The target is a NADAR family protein from a Chloroflexota bacterium.

Target sequence: METTIYEFQGLYRYLSNFYPLRFPITDEYGISYPTVEHAFQAAKTLDRGRRADISNRKTPSEAKKLGRTLSLRPDWEDVKVELMYGFLTQKFVLNEDLRIKLCATGSAQLIEGNTWGDRFWGICNGTGLNILGECLMAIREGFRYGTTRRRYSREDLRLSK

Starting minibinder sequence: MKSYSFYFFLKNKKGEIVAFEIRKDSEGKLIITFISKKGVRFLSLEEFEKELKKLKKEGFLPISGLSVEEIIEIVRKYEEE

The two are predicted to dock like this:
Amino acid sequence: METTIYEFQGLYRYLSNFYPLRFPITDEYGISYPTVEHAFQAAKTLDRGRRADISNRKTPSEAKKLGRTLSLRPDWEDVKVELMYGFLTQKFVLNEDLRIKLCATGSAQLIEGNTWGDRFWGICNGTGLNILGECLMAIREGFRYGTTRRRYSREDLRLSK
Amino acid sequence: MKSYSFYFFLKNKKGEIVAFEIRKDSEGKLIITFISKKGVRFLSLEEFEKELKKLKKEGFLPISGLSVEEIIEIVRKYEEE
Repeated sequence: METTIYEFQGLYRYLSNFYPLRFPITDEYGISYPTVEHAFQAAKTLDRGRRADISNRKTPSEAKKLGRTLSLRPDWEDVKVELMYGFLTQKFVLNEDLRIKLCATGSAQLIEGNTWGDRFWGICNGTGLNILGECLMAIREGFRYGTTRRRYSREDLRLSK
Repeated sequence: MKSYSFYFFLKNKKGEIVAFEIRKDSEGKLIITFISKKGVRFLSLEEFEKELKKLKKEGFLPISGLSVEEIIEIVRKYEEE
């Protein structure tokens, strides 16, 4: 049994942001996206029309190319990880078959290995922050324990006043 | 303005899972996202409280073991931050 998954290919392609979703991601304007990559690229702007343009790209590669042309929302660097986490949560809540596969990875390390130099979201040539893998592992934990990021206890509620 | 989000997952006896995503936008406005097999809905705080009570009647229980009341208080506290 593998304790580390080093890339989101083959049997693990469903972990990729490029994987097509039977049940799509939806943003706050009600726009639907066929992949996490479409949703992520569209989220770079608050302009509803530009988001719709991205949502209509046939492939996540085309969505990514179009996303590079956007004027970034002023808070992009502050929110991009939490937005990614939210889109991934929608992916695995809405797509039960993919959620079952994610949970079946148990406690395995999930690494987005890549050859194109992405060291923020993944790992390239043995280095990187692997933020995508960290998000996936945290979501897997959320399905196990019922909350993610922060846990509130009865003591926390009592102190709220 | 710091932005963070957190989630509550609920499950019924059939194993169906629903989720609430709780976050704030860049202006600090509360955004509540309800994720279920019927799709994604964006709720006000009042709608969130109503939906949680409805889910309890439908047999959904928080996976964490928190009560519906505890969850509501957590979200109300978060809104005040």

All structures are predicted, and every outcome rests on a model's scoring of the interface, with no experiment to confirm it.

Ala19→Gln, in the binder's second strand, ranks far lower than the starting sequence. Ala19 makes only marginal contact with Val93, on a helix of the target. With glutamine in its place, the model no longer settles on a reliable arrangement of the complex, so there are no new contacts to compare. A long, polar side chain may lack both room and hydrogen-bonding partners beside the hydrophobic valine. The starting sequence remains the parent.

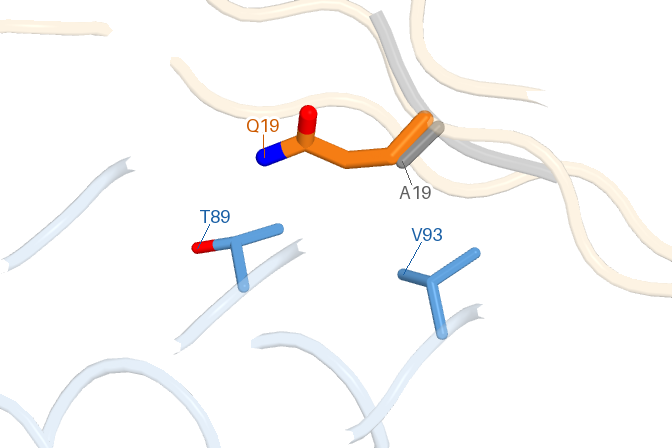
Ala19→Gln near target Thr89 and Val93, with the old side chain in gray, the new one in orange and the target's residues in blue. Dashes in these pictures mark polar contacts in a single prediction; the text counts only contacts that most of the models share.

Glu21→Asp, further along the same strand, leaves the ranking essentially unchanged. The mutation keeps the negative charge and shortens the side chain by one carbon, and either acid only grazes target Gly86. Nearby, binder Arg23 gains a salt bridge and a hydrogen bond with target Glu82, the latter to its backbone, but these bring no net benefit. The position appears to tolerate both acids, and the parent sequence keeps Glu21.

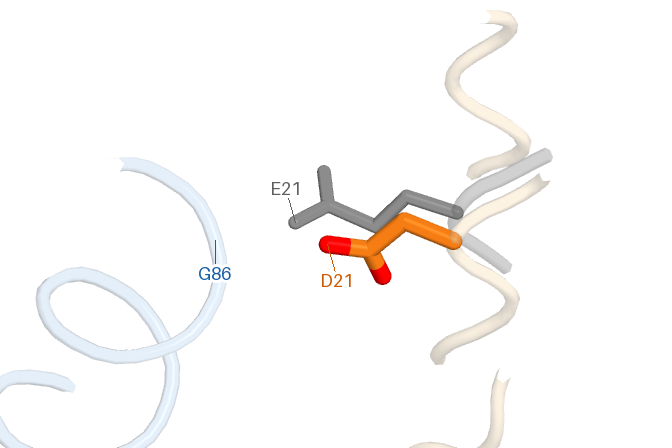
Glu21→Asp beside target Gly86.

Glu73→Asp, in the binder's second helix, ranks about level with the parent sequence. Neither side chain holds a consistent contact with the target, which fits the lack of effect. Elsewhere, binder Phe6 comes to rest against target Arg149 and binder Tyr7 forms a backbone hydrogen bond with target Thr148, while binder Ser3 loses its hydrogen bond to target Glu82. The mutation is not retained.

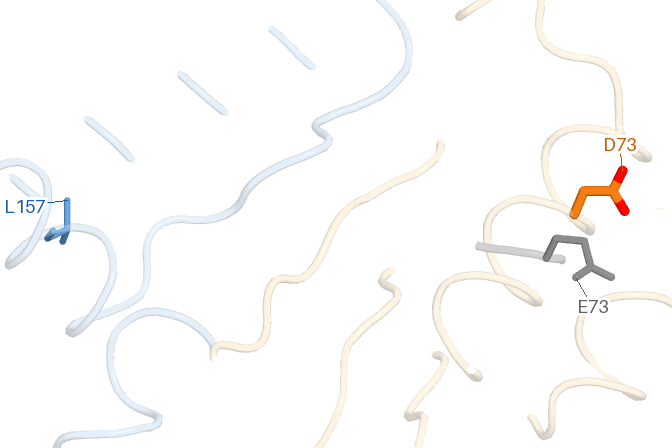
Glu73→Asp, shown with target Leu157.

Ser64→Arg, in a binder loop, is superior by the score. Serine sits against target Gly146, whereas arginine only brushes that residue and its neighbor Tyr145. Binder Tyr7 gains packing against target Gly86, and binder Ile63 against target Phe143, but binder Phe9 gives up both its packing and its backbone hydrogen bond with target Gly146. Since the arginine makes so little contact itself, the benefit may come from a small shift in how the binder is seated. This design becomes the parent sequence.

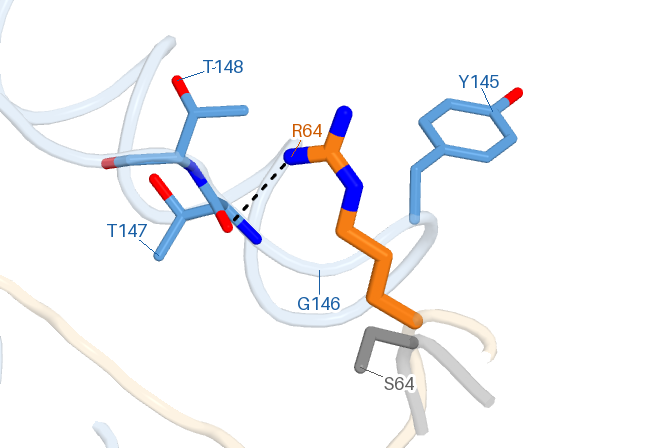
Ser64→Arg next to target Tyr145, Gly146, Thr147 and Thr148.

Phe8→Leu, in the binder's first strand, is far inferior to the Arg64 parent by the score. In that parent, Phe8 has no persistent target contact, and leucine reaches target Gly146 and Thr147 only lightly. Binder Tyr7 loses its packing against target Gly86, and binder Ile63 separates from target Tyr145. Side chains alternate faces along a strand, so Phe8 probably points away from the surface formed by Tyr7 and Phe9. Its ring may support that surface from within the binder, in a way the smaller leucine cannot. Phe8 stays.

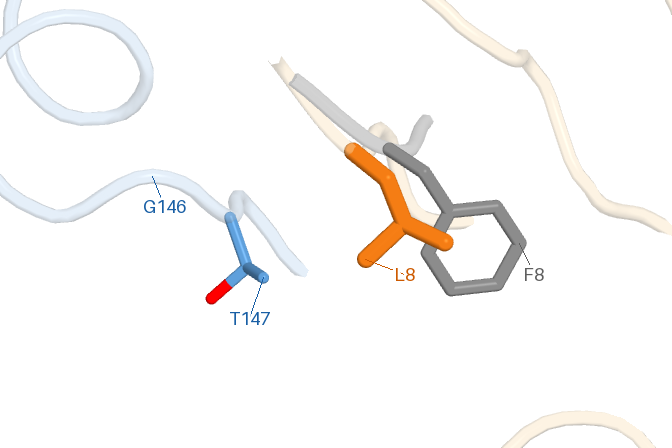
Phe8→Leu near target Gly146 and Thr147.

With Glu21→His, the design ranks far below the parent sequence. Glutamate is only in slight contact with target Gly86, while histidine lies against target Glu82 and hydrogen bonds to it. Binder Phe9 also regains contact with target Gly146. In exchange, binder Ser3 loses its own hydrogen bond to target Glu82, and binder Tyr7 and Ile63 lose their packing against target Gly86 and Phe143, respectively. Given that aspartate is tolerated here, the bulk of the ring or the loss of negative charge may be what unsettles the interface. The parent sequence is unchanged.

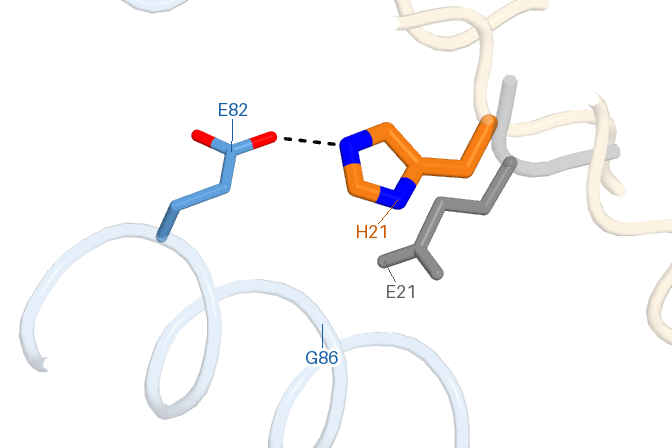
Glu21→His with target Glu82 and Gly86.

Ile35→Met, in the binder's third strand, ranks higher than the parent sequence. Isoleucine covers Gln90, Val93 and Leu94 on the target helix. Methionine keeps Gln90 and Val93 but trades Leu94 for Thr89, a target residue that the binder's first strand also contacts. Binder Ile63 loses its contact with target Phe143. An unbranched, flexible hydrophobic side chain plausibly follows this helical surface more closely than the β-branched isoleucine. The parent sequence now carries Ser64→Arg + Ile35→Met.

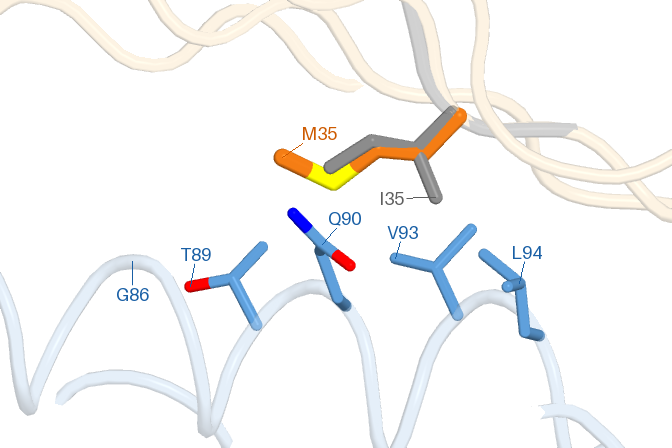
Ile35→Met with target Gly86, Thr89, Gln90, Val93 and Leu94.

Phe8→Leu, applied to this new parent, ranks much lower. Phenylalanine skims target Thr147, and leucine skims both Thr147 and Gly146, so direct contact hardly differs. Binder Phe9 even recovers its backbone hydrogen bond with target Gly146. These contacts do not explain the drop, which is compatible with a role for the ring in the binder's own structure. The mutation is discarded.

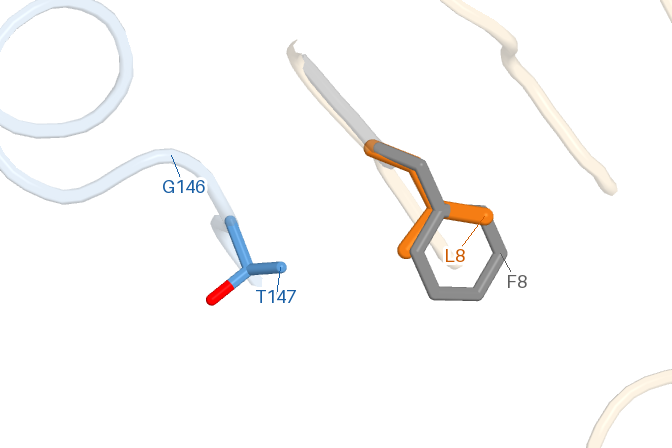
Phe8→Leu in the Met35 background, beside target Gly146 and Thr147.

Phe6→Asp, in the binder's first strand, gives a design that is superior by the score. Phenylalanine lies against target Arg149. Aspartate preserves that contact and adds a salt bridge, pairing its carboxylate with the positively charged guanidinium group. Binder Tyr7 loses its packing against target Gly86, yet the design still comes out ahead. Charge pairing therefore seems to suit this arginine-rich stretch of the target better than an aromatic ring does. Asp6 joins Met35 and Arg64 in the parent sequence.

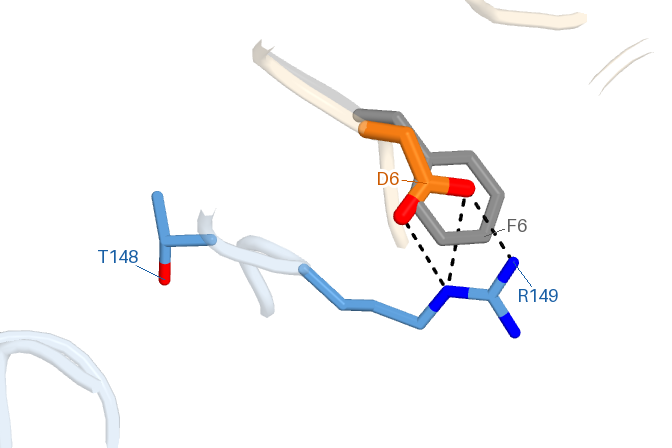
Phe6→Asp with target Thr148 and Arg149.

Glu21→His on the Asp6 parent is markedly inferior by the score. Histidine again replaces a faint contact with target Gly86 by a hydrogen bond to target Glu82. The accompanying losses are spread across the binder's sheet: Ser5 no longer hydrogen bonds to target Tyr152, Asp6 no longer packs against target Arg149, and Phe42 leaves target Thr26. In both backgrounds, then, the new hydrogen bond appears to come at the expense of the wider fit. Glu21 is kept.

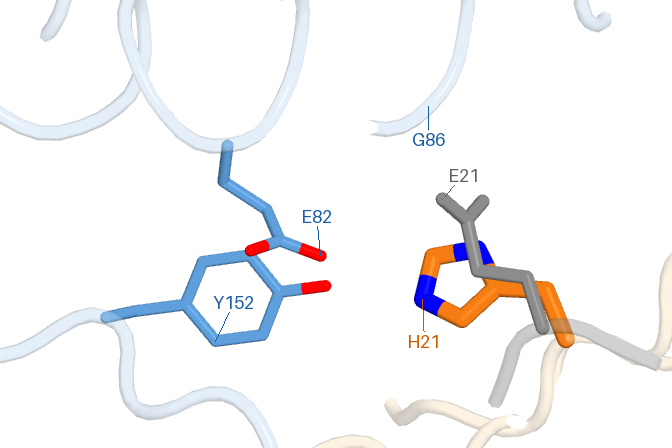
Glu21→His in the Asp6 background, with target Glu82, Gly86 and Tyr152.

Val40→Leu, in the binder's fourth strand, falls far below the parent sequence in rank. Valine bridges target Thr26, Gln90 and Leu94, whereas leucine retains only Gln90. Binder Phe42 loses target Thr26 and Asp27, and binder Met35 loses target Val93. The first strand gains contacts, Tyr7 with target Thr148 and Phe9 with target Val93 and the Gly146 backbone, but they do not compensate. The longer side chain probably fits poorly between the target's strand and helix, shifting this edge of the binder. The parent sequence keeps Val40.

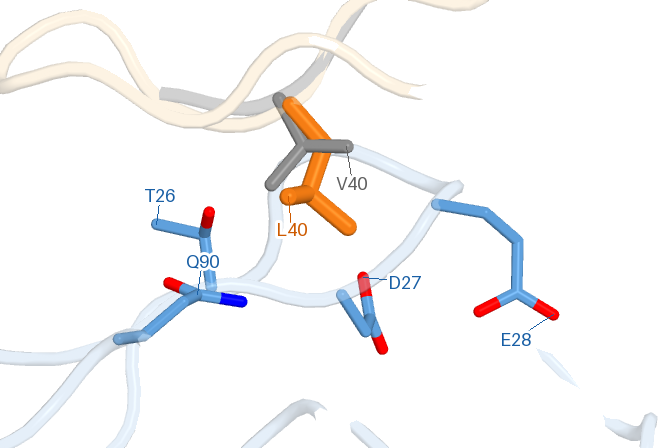
Val40→Leu with target Thr26, Asp27, Glu28 and Gln90, the old binder superimposed on the new pose.

Ser3→Asn, in the loop at the binder's N-terminus, ranks lower than the parent sequence. Serine is in loose contact with target Arg150, Arg151 and Tyr152. The asparagine residue forms a backbone hydrogen bond with target Tyr152, while binder Ser5 loses its hydrogen bond to that same tyrosine. The exchange suggests that the N-terminal segment settles in a less favorable position. The mutation is not carried forward.

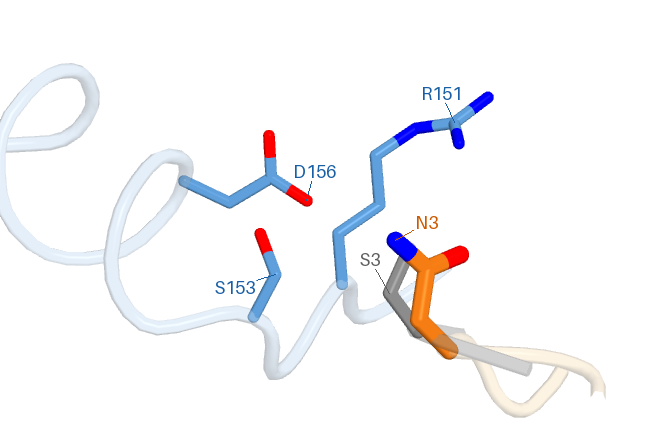
Ser3→Asn near target Arg151, Ser153 and Asp156.

Lys29→Asn, in the binder's third strand, is inferior by the score. Neither residue makes a lasting contact with the target, so any effect is presumably indirect. Binder Ser3 and Phe9 gain backbone hydrogen bonds with target Tyr152 and Gly146, respectively, and binder Ala19 closes in on target Val93. Meanwhile, binder Ser5 loses its hydrogen bond to target Tyr152, and binder Ile63 loses target Tyr145. These mixed changes offer no clear explanation, although asparagine generally favors strands less than lysine does. Lys29 remains.

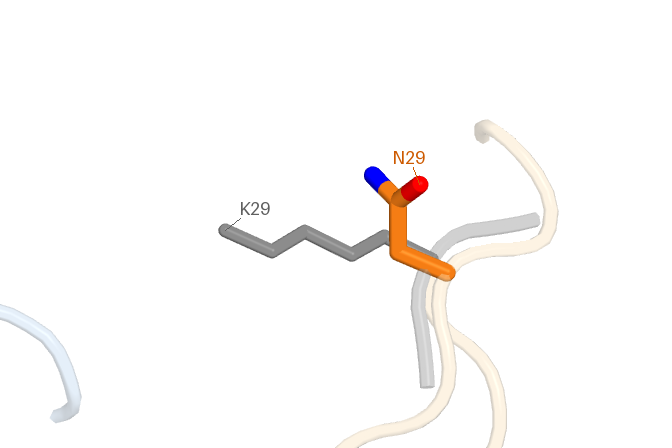
Lys29→Asn, with no target residue near enough to be drawn.

Ile17→Ala, in the binder's second strand, drops the design far down the ranking. Isoleucine reaches target Arg99 and Phe143, while alanine reaches neither and contacts target Val93 instead. Binder Gly15 gains a backbone hydrogen bond to target Arg99, and binder Phe9 gains contacts with target Val93 and the Gly146 backbone. However, binder Asp6, Tyr7 and Met35 lose their packing against target Arg149, Thr89 and Val93, respectively. Truncating the side chain likely removes a hydrophobic anchor and lets the binder slip. The parent sequence retains Ile17.

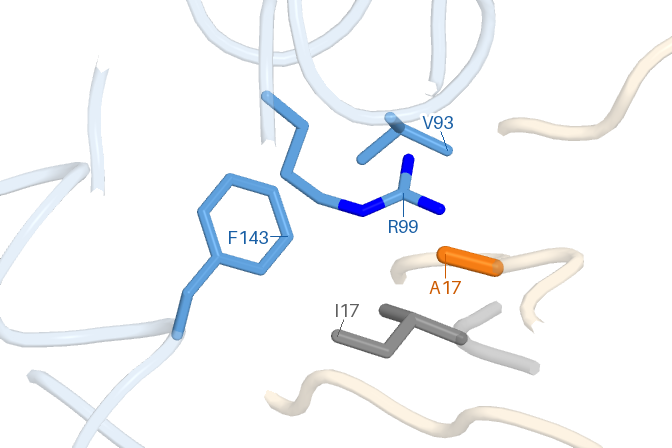
Ile17→Ala with target Val93, Arg99 and Phe143.

Phe8→Leu, now combined with Asp6, is once more far inferior by the score. Leucine sits firmly against target Thr147, which phenylalanine only grazes. Binder Tyr7 regains target Gly86, and binder Phe9 regains its backbone hydrogen bond with target Gly146. Because leucine fares badly in all three backgrounds, even when contacts are added, the cause more likely lies within the binder than at the interface. Phe8 is again retained.

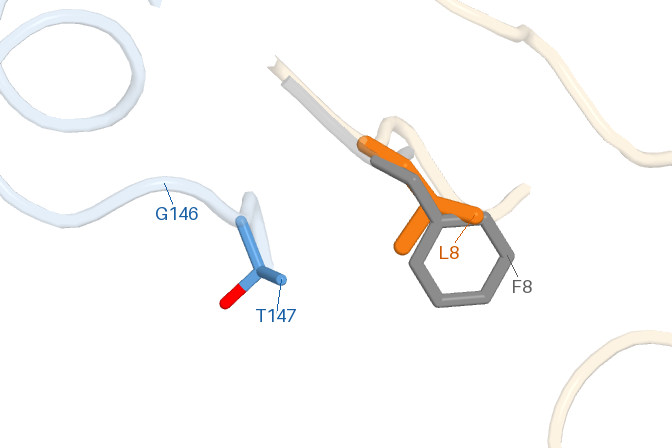
Phe8→Leu in the Asp6 background, beside target Gly146 and Thr147.

Tyr78→Ile, in the binder's second helix, ranks far lower than the parent sequence. Tyrosine makes a glancing contact with target Arg149, isoleucine makes no regular target contact, and binder Ser5 loses its hydrogen bond to target Tyr152. So light a contact is unlikely to account for the whole decline. The aromatic ring may help hold the helix against the binder's sheet, a task for which the shorter, β-branched isoleucine could be poorly suited. The mutation is not adopted.

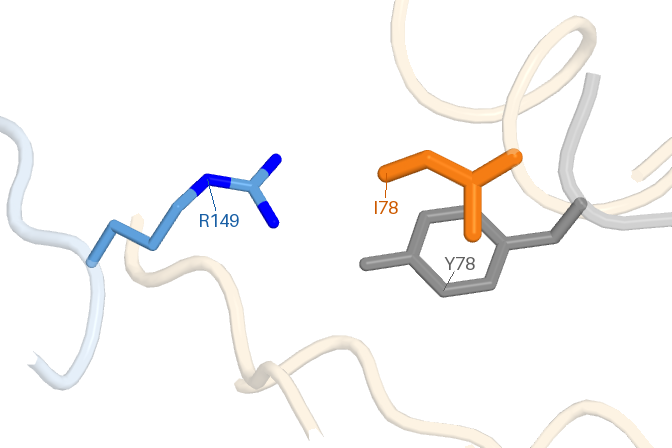
Tyr78→Ile near target Arg149.

The best design overall is Phe6→Asp + Ile35→Met + Ser64→Arg. It ranks far higher than the starting sequence, and its interface is predicted with confidence.

Final sequence: MKSYSDYFFLKNKKGEIVAFEIRKDSEGKLIITFMSKKGVRFLSLEEFEKELKKLKKEGFLPIRGLSVEEIIEIVRKYEEE

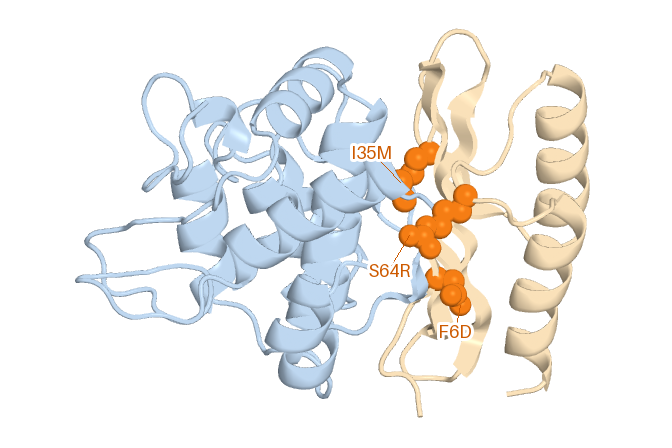
The whole final complex, with the target in pale blue, the binder in pale orange and the side chains that differ from the start as orange spheres.

For this target, the predictions favor a binder sheet that combines hydrophobic packing with a polar edge. Binder Tyr7 and Phe9 place aromatic rings against target Thr89, with Tyr7 also covering target Tyr85 and Phe9 covering target Gly142, Phe143 and Gly146. Binder position 17 needs enough hydrophobic bulk to reach target Arg99 and Phe143. Position 35 prefers a flexible methionine over target Thr89, Gln90 and Val93, and position 40 a compact valine between target Thr26, Gln90 and Leu94. Binder Phe42 extends the interface across target Thr26 to Glu28.

At the polar edge, the predictions favor an aspartate at binder position 6 to pair with target Arg149. On either side of it, binder Ser5 and Tyr7 form backbone hydrogen bonds with target Arg150 and Thr148, and Ser5 also hydrogen bonds to target Glu82 and Tyr152. Arginine is preferred to serine at binder position 64, beside the contact that Ile63 makes with target Tyr145 and Gly146.

The modelled outcomes also argue for keeping binder Phe8 and Tyr78 aromatic despite their slight contact with the target, position 19 small and position 21 acidic. The binder substitutions to avoid are leucine at 8 or 40, alanine at 17, glutamine at 19, histidine at 21 and isoleucine at 78, with smaller penalties for asparagine at 3 or 29. An added hydrogen bond, such as that from binder His21 to target Glu82 or from binder Phe9 to target Gly146, is not by itself a sign of stronger predicted binding.